The starting design is a nanobody set against a sulfurtransferase TusA family protein from Sphingomonadales. All structures and outcomes here are computed rather than measured, so real binding may differ.

Target sequence: MNGGESLVDARGLLCPWPVLRLCRAAREMASAGAIRILADDPAAGREIAQLCVERGWKFAPDQAETDAFIVVIG

Starting nanobody, numbered sequentially along the chain: QVQLQESGGGLVQAGGSLRLSCTTSGLIGPNTILSWFRQAPGEEREFVGAIDWRYGRTDYADSVKGRFTISRDNAKNTFYLQMNSLKTEDTAVYYCAAQRYNPPTGSLEPDYWGQGTQVTVSS

Predicted starting complex, target first:
């Protein structure tokens, strides 16, 4: 299966850890792709969205999961 | 400039324990993240764990969680990696590193690195 979607599970972690885990996953991608990140710190969605604006990455909440976000790189 | 120096590496038997130290100097601020990475021969450098300077909160790679613990002593400008239940696959050069966390911007990688200390776990 060739989804190209990586999973980052940062549930139970307070900031800054969700954003930093996302950044490490992004660095490890060799090319364009999507990252699904799970984070339940109330501030995590805002910080992830802000990072995506700064980096030019696409950002969307997962419609089916309140603590899940999709980040598309490249 | 921030300077980082590791110490405490060596040879240890599998199942054993070892504690690494990283002494920091220079401009350490409250938004500083201190991290441990490791690199085995022929491999890319991999994240081990991190601690934030302000609150002492930690994060760990899944491969070491439950076996490794990071702590800090702000009065001594030092943070530590306590490694328990060591396995031969933990053999690597261990690096301490520092970065600043300033959302929404920030580095994807640490800004400052130590020179590394060898840890060898024998079977």
């Amino acid at each position: 299966m060739n989804g190209g979607e990586s999973l980052v599970d940062a549930r139970g972690l307070l900031c800054p850890w969700p954003v930093l885990r996302l950044c490490r996953a992004a660095r490890e991608m060799a090319s364009a792709g999507a990252i699904r990140i799970l984070a339940d710190d109330p501030a995590a969605g805002r910080e992830i969205a802000q990072l995506c604006v700064e980096r030019g990455w696409k950002f969307a909440p997962d419609q089916a999961e309140t603590d899940a976000f999709i980040v598309v790189i490249g | 400039q921030v300077q980082l120096q590791e110490s405490g590496g060596g040879l240890v038997q599998a199942g054993g324990s070892l504690r690494l130290s990283c002494t920091t100097s220079g401009l350490i601020g409250p938004n500083t993240i201190l991290s441990w990475f490791r690199q085995a021969p022929g491999e890319e450098r991999e994240f081990v764990g991190a601690i934030d300077w302000r609150y002492g909160r930690t994060d760990y790679a899944d491969s070491v969680k439950g076996r490794f613990t990071i702590s800090r002593d702000n009065a001594k400008n030092t943070f530590y990696l306590q490694m328990n239940s060591l396995k031969t696959e933990d053999t690597a050069v261990y690096y301490c590193a520092a970065q600043r966390y300033n959302p929404p911007t920030g580095s994807l990688e640490p800004d400052y690195w130590g020179q590394g200390t060898q840890v060898t776990v024998s079977s």

The binder's Ile33 (CDR1) and Ala50, Asp52, Arg57 and Asp59 (CDR2) gather around target Trp17. Asp59 also forms salt bridges with target Arg21 and Arg24, and framework Phe47 rests on the latter. In CDR3, Tyr101 hydrogen-bonds to target Glu47, and the following stretch runs along the target's helices. Each design is made from, and compared with, the best so far, called the reference.

Problem. Which direction does the predicted affinity move with Ile33Val/Asp59Tyr?

Solution. Sharply downward. The model cannot place this design with confidence. Valine shortens a side chain that lies against target Trp17 and Leu20, while tyrosine removes the charge paired with target Arg21 and Arg24. Either could be responsible, and neither is kept.

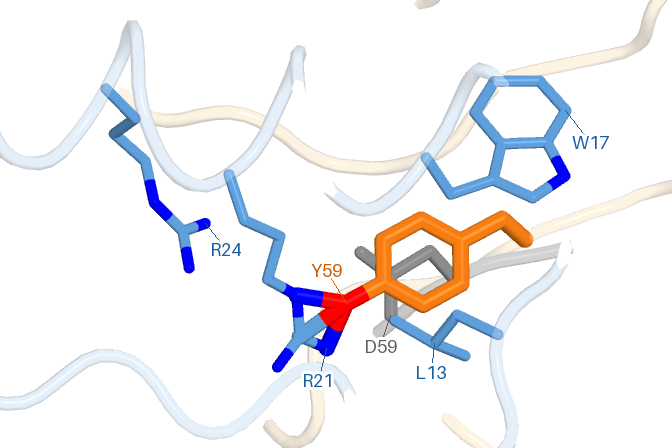
Asp59Tyr near target Trp17, Arg21 and Arg24, with the old side chain gray, the new one orange and target residues blue. Throughout, dashed lines are the polar contacts of just the one model drawn; only those that persist from model to model count as bonds in the text.

Problem. Is the Arg57Tyr design expected to keep, gain or lose binding?

Solution. It is likely to lose binding, and its pose is uncertain. Binder Arg57 lies along target Leu14 and Trp17 and hydrogen-bonds to the backbone of Cys15. In this setting, tyrosine may leave that backbone without a partner. The reference stands.

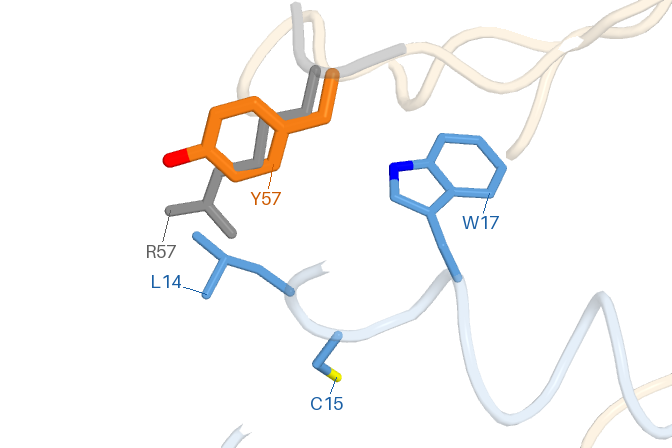
Arg57Tyr beside target Leu14, Cys15 and Trp17.

Problem. Determine whether predicted binding rises after Asp59Ile.

Solution. No, it falls steeply, and no reliable pose emerges. Isoleucine could in principle cover target Trp17, but it cannot pair with Arg21 or Arg24. This lone mutation suggests that the salt bridges matter, and Asp59 stays.

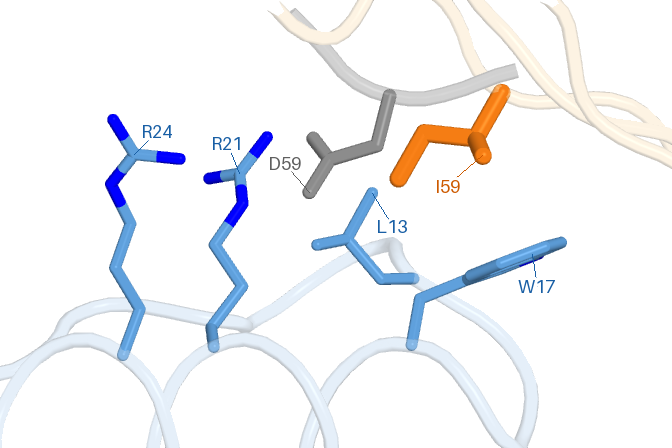
Asp59Ile facing target Trp17, Arg21 and Arg24.

Problem. Evaluate the effect of Ala50Ile on the modelled affinity.

Solution. Affinity decreases greatly, with no dependable placement of the binder. The small methyl group of Ala50 sits directly against target Trp17, so a branched side chain probably lacks room. Alanine is retained.

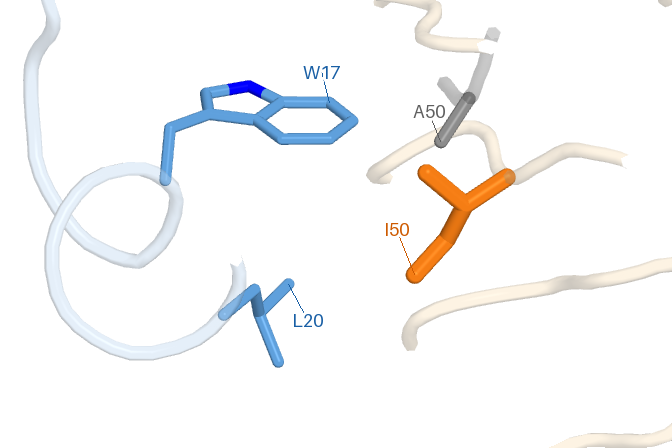
Ala50Ile next to target Trp17 and Leu20.

Problem. Would Asp59Leu/Pro104Gly/Ser107Asn be predicted to lose grip on the target?

Solution. Yes, its grip would loosen greatly, and its position is unresolved. The binder gives up the charge of Asp59 and the rigid Pro104 ring that meets target Gln50, while Ser107 only grazes target Arg55. The lost charge is a plausible cause, though not isolated here. All three are dropped.

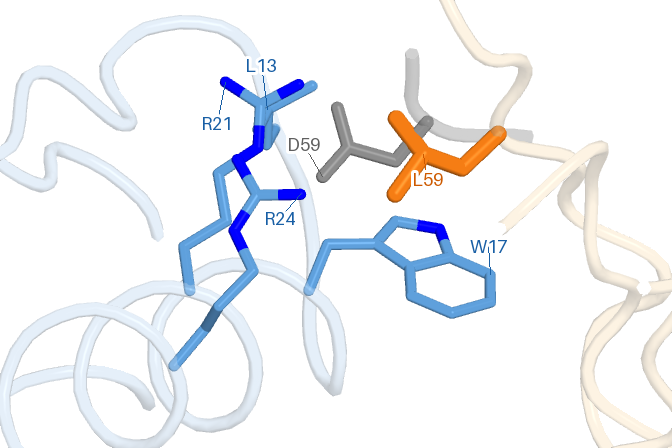
Asp59Leu among target Trp17, Arg21 and Arg24.

Problem. Which way does the computed affinity move with Gly106Leu/Leu108Phe?

Solution. Upward. In CDR3, Leu106 keeps glycine's backbone hydrogen bond to target Arg55 and adds packing on Leu20 and Cys23. Phe108 retains leucine's contact with target Cys23 and also reaches Arg27, Arg55 and Trp57. The larger hydrophobic side chains probably fill this surface better, although their shares cannot be separated. This design becomes the reference.

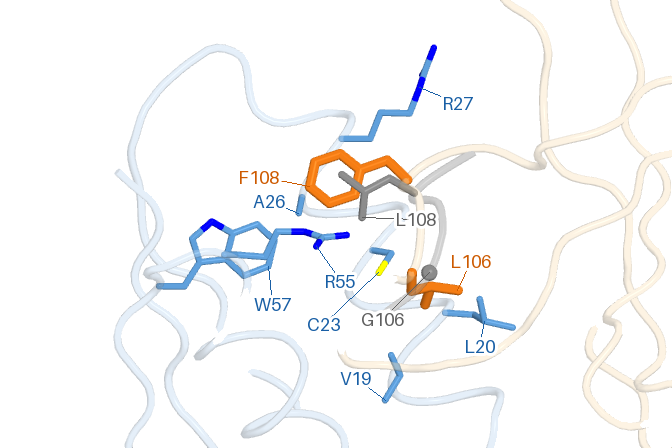
Gly106Leu/Leu108Phe with target Leu20, Cys23, Arg27, Arg55 and Trp57.

Problem. Should Tyr101Trp/Ser107Gly be expected to keep, gain or lose binding?

Solution. It is likely to lose much of its binding. Binder Trp101 still covers target Pro16, Val19 and Leu20, but loses tyrosine's packing and hydrogen bond with Glu47. The binder's Pro103 and Pro104 also slip off target Glu47 and Gln50. Position 107 remains marginal, so the missing hydroxyl of Tyr101 is the likelier, though unproven, cause. Neither mutation is kept.

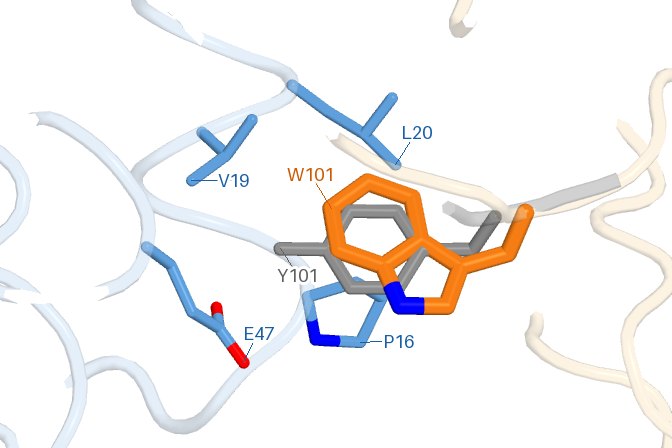
Tyr101Trp against target Pro16, Val19, Leu20 and Glu47.

Problem. Determine whether modelled binding rises after Ala50Pro/Phe108Trp.

Solution. No, it falls far, leaving no trustworthy pose. Proline may distort the binder's backbone beside target Trp17, and tryptophan may overfill the space Phe108 occupies by target Cys23 and Trp57. The reference is unchanged.

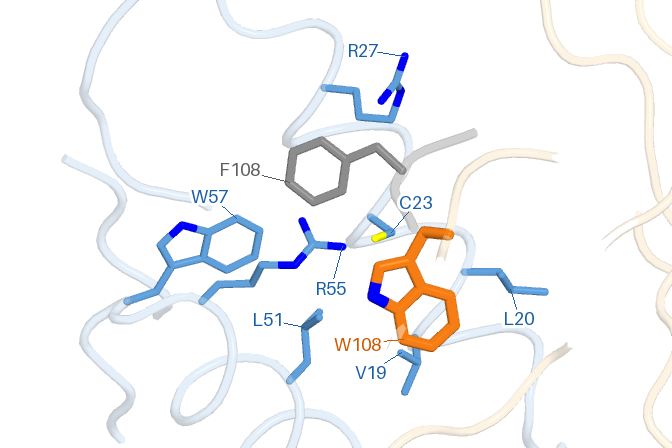
Phe108Trp near target Cys23, Arg27, Arg55 and Trp57.

Problem. Evaluate the effect of Tyr55Arg on the predicted affinity.

Solution. Affinity increases. The binder's Tyr55, in CDR2, has no steady partner, and its replacement only brushes target Cys15. However, the backbone of binder Thr58 gains a hydrogen bond to target Trp17. Arginine may help the loop settle, but its own contact explains little. This is the new reference.

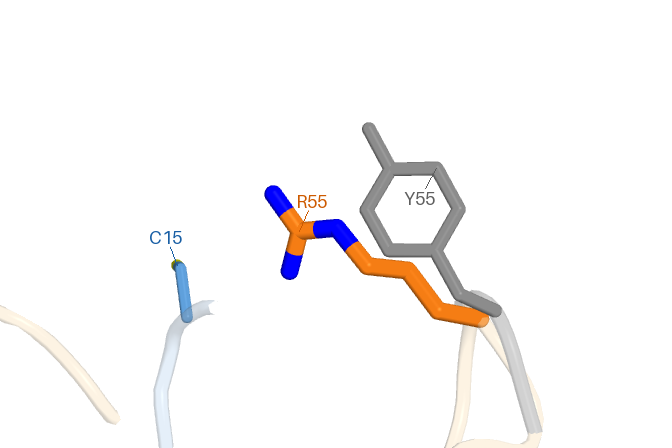
Tyr55Arg near target Cys15.

Problem. If the Asp59Tyr design were made, would its predicted grip weaken?

Solution. Yes, it would loosen drastically, with no credible pose. Tried alone, this mutation is enough to do the damage. An aromatic ring beside target Trp17 apparently cannot replace a carboxylate between Arg21 and Arg24. Asp59 remains.

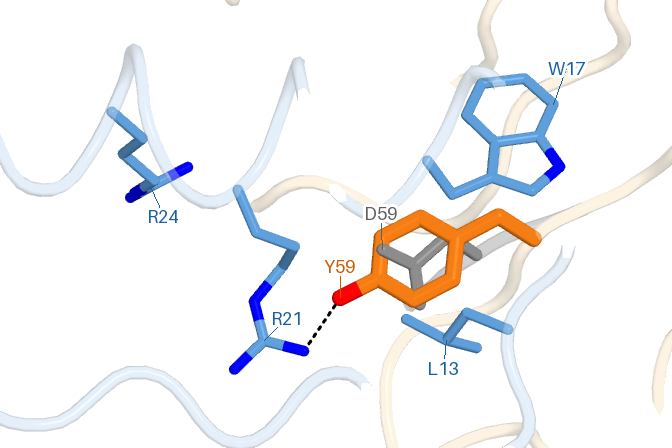
Asp59Tyr alongside target Trp17, Arg21 and Arg24.

Problem. Which direction does the modelled affinity take with Arg57Tyr/Leu106Met/Ser107Val?

Solution. Upward, and the pose shifts. Binder Tyr57 keeps only the packing on target Leu14, while binder Arg55 takes over the hydrogen bond to the Cys15 backbone. That handover may explain why a mutation that hurt earlier is now tolerated. Met106 lies on target Glu47, leaving leucine's contacts with Leu20, Cys23 and Arg55, and Val107 skims target Leu20. Binder Phe108 now meets target Val19, Gln50, Leu51 and Glu54, and the backbone of binder Pro104 bonds to Gln50. No single mutation can be credited, and all three enter the reference.

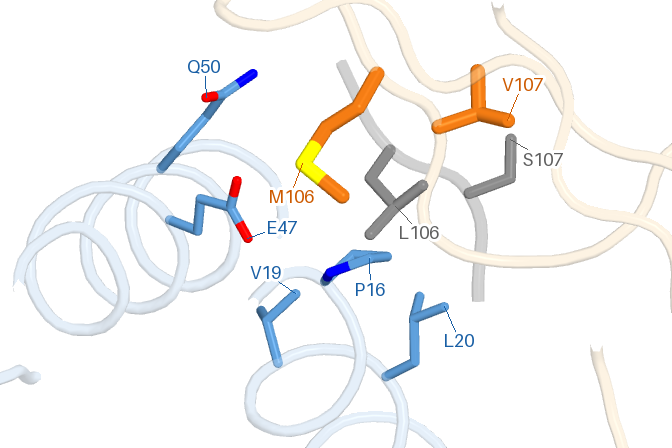
Leu106Met/Ser107Val near target Val19, Leu20, Glu47 and Gln50, with the old binder laid onto the new pose.

Problem. Is Asp52Thr/Met106Leu/Phe108Leu expected to keep, gain or lose binding?

Solution. It is likely to lose a great deal. Thr52 stays on target Trp17 and adds Pro16, but Leu106 leaves target Glu47, and Leu108 trades phenylalanine's broad footing for target Cys23 and Arg55. The hydrogen bonds from binder Arg55 and Pro104 also disappear. A less well seated CDR3 may be part of the cause. The design is set aside.

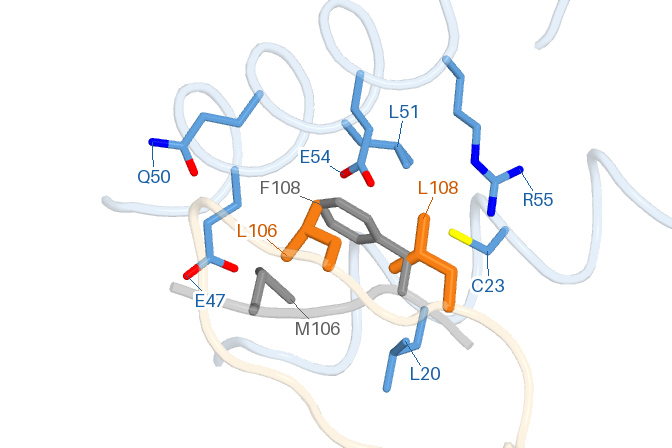
Met106Leu/Phe108Leu with target Cys23, Glu47, Leu51, Glu54 and Arg55.

Problem. Determine whether computed binding rises after Asp59Asn/Tyr101Phe.

Solution. No, it drops heavily, and the binder cannot be placed reliably. Both mutations preserve shape while removing polar chemistry: the charge facing target Arg21 and Arg24, and the hydroxyl bonded to target Glu47. Either loss could suffice, and the reference stands.

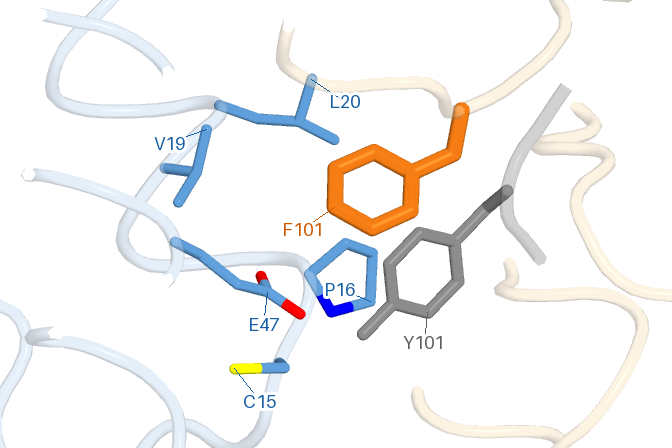
Tyr101Phe beside target Cys15, Pro16 and Glu47.

Problem. Evaluate the effect of Pro103Tyr on the expected affinity.

Solution. Affinity decreases. Binder Pro103 only just reaches target Glu47, tyrosine finds no lasting partner, and binder Thr58 loses its bond to target Trp17. Proline probably serves by shaping CDR3, and it stays.

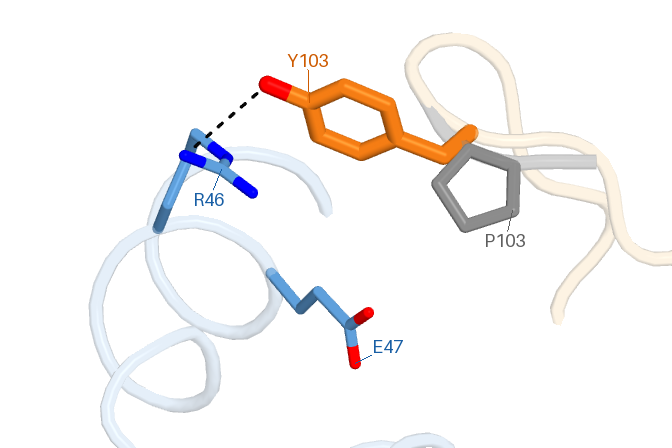
Pro103Tyr near target Arg46 and Glu47.

Problem. Would Asp52Tyr/Arg55Ile/Asp59Val lose grip in the prediction?

Solution. Yes, its grip would loosen severely, with no convincing pose. These CDR2 mutations add bulk beside target Trp17, remove the donor to the target's Cys15 backbone and abolish the salt bridges at position 59. Their effects cannot be told apart, and none is kept.

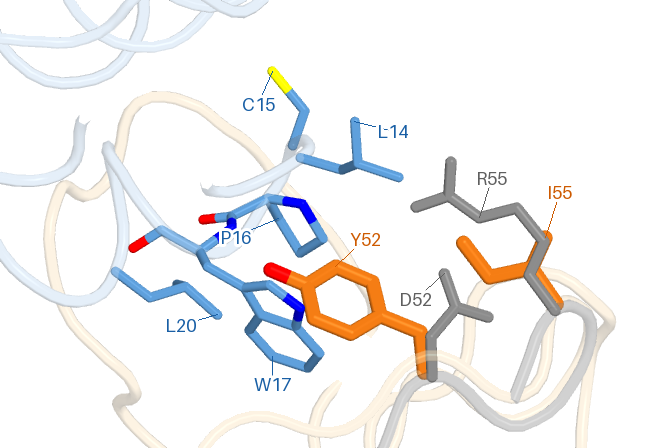
Asp52Tyr/Arg55Ile near target Cys15, Pro16 and Trp17, with the variant laid onto the earlier design's pose.

Problem. Which direction does the predicted affinity move with Pro104Ala/Phe108Leu?

Solution. Steeply downward. Ala104 preserves the backbone bond to target Gln50, but Leu108 sits on target Leu20 and Cys23 instead of Val19, Gln50, Leu51 and Glu54. Binder Tyr101 also lets go of target Glu47. A smaller side chain, a more flexible loop or both may be responsible. The reference holds.

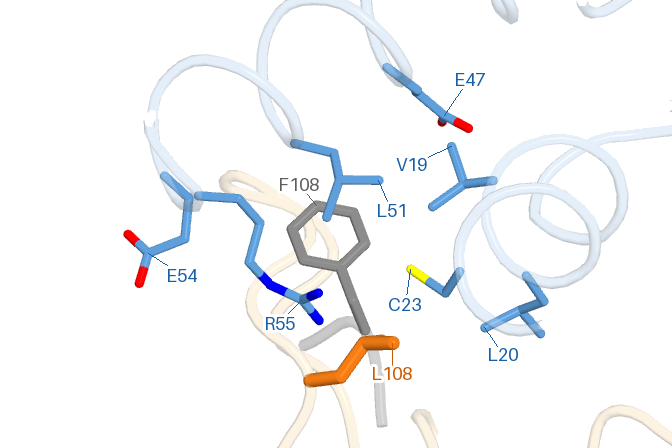
Phe108Leu among target Val19, Leu20, Cys23, Leu51 and Glu54.

Problem. Is the Arg55Gly/Met106Leu design expected to keep, gain or lose binding?

Solution. It is likely to lose heavily. Leu106 still meets target Glu47 and adds Gln50, but Gly55 gives up the bond to target Cys15. Binder Tyr57 swings from target Leu14 to Leu13 and Arg21, and binder Thr58 releases target Trp17. This suggests an unsettled CDR2, without clearing Leu106. Both mutations are dropped.

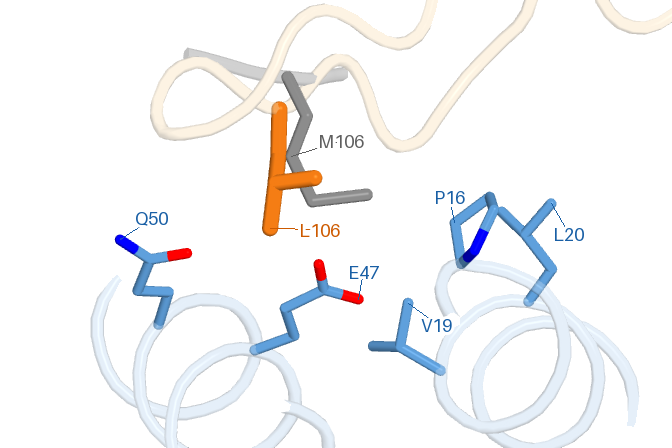
Met106Leu near target Leu20, Glu47 and Gln50.

Problem. Determine whether modelled binding rises after Arg55Leu/Tyr57Gln.

Solution. No, it falls sharply. Leu55 cannot donate a side-chain hydrogen bond to target Cys15, and Gln57 lies on target Trp17 rather than Leu14. Binder Thr58 again loses its bond, consistent with arginine helping to hold this loop. The reference is retained.

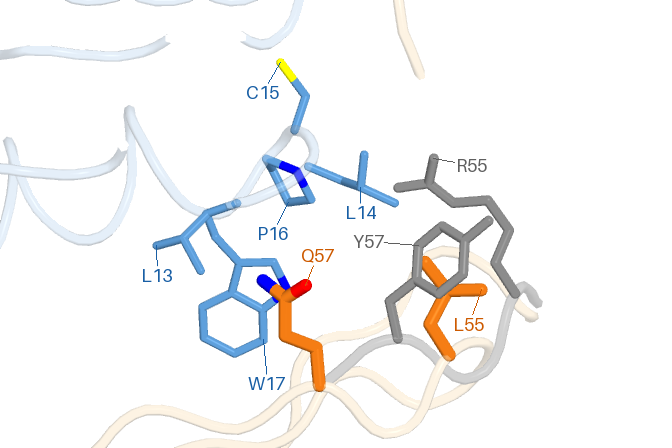
Arg55Leu/Tyr57Gln beside target Leu14, Cys15 and Trp17.

The best design carries Tyr55Arg/Arg57Tyr/Gly106Met/Ser107Val/Leu108Phe. It is predicted to bind far better than the start, with a confidently modelled interface.

Its sequence: QVQLQESGGGLVQAGGSLRLSCTTSGLIGPNTILSWFRQAPGEEREFVGAIDWRRGYTDYADSVKGRFTISRDNAKNTFYLQMNSLKTEDTAVYYCAAQRYNPPTMVFEPDYWGQGTQVTVSS

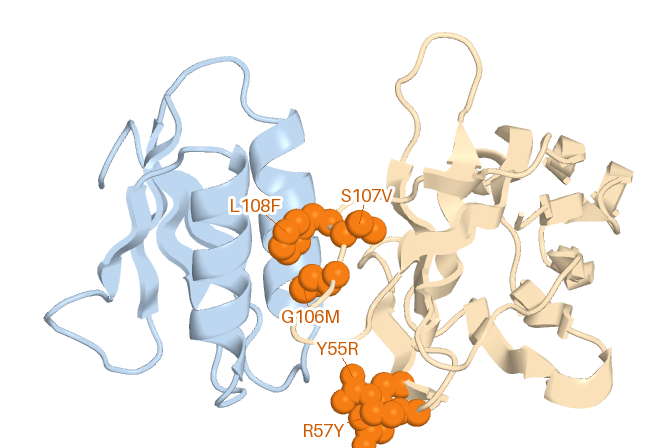
The whole final complex, with the target pale blue, the binder pale orange and side chains that differ from the start as orange spheres.

The predictions favor a binder that encloses target Trp17 with Ile33, a small Ala50 and Asp52, and meets target Arg21 and Arg24 with the negative charge of Asp59. They favor an arginine within reach of the target's Cys15 backbone, best supplied from position 55, with binder Tyr57 on target Leu14. In CDR3, they favor the hydroxyl of Tyr101 and the flexible Met106 at target Glu47, prolines at 103 and 104, and the aromatic Phe108 against target Val19, Gln50, Leu51 and Glu54, though much of this evidence comes from combined mutations. They disfavor neutralizing binder position 59, enlarging position 50, removing the arginine that serves Cys15, and replacing Tyr101 or Phe108, even with close relatives.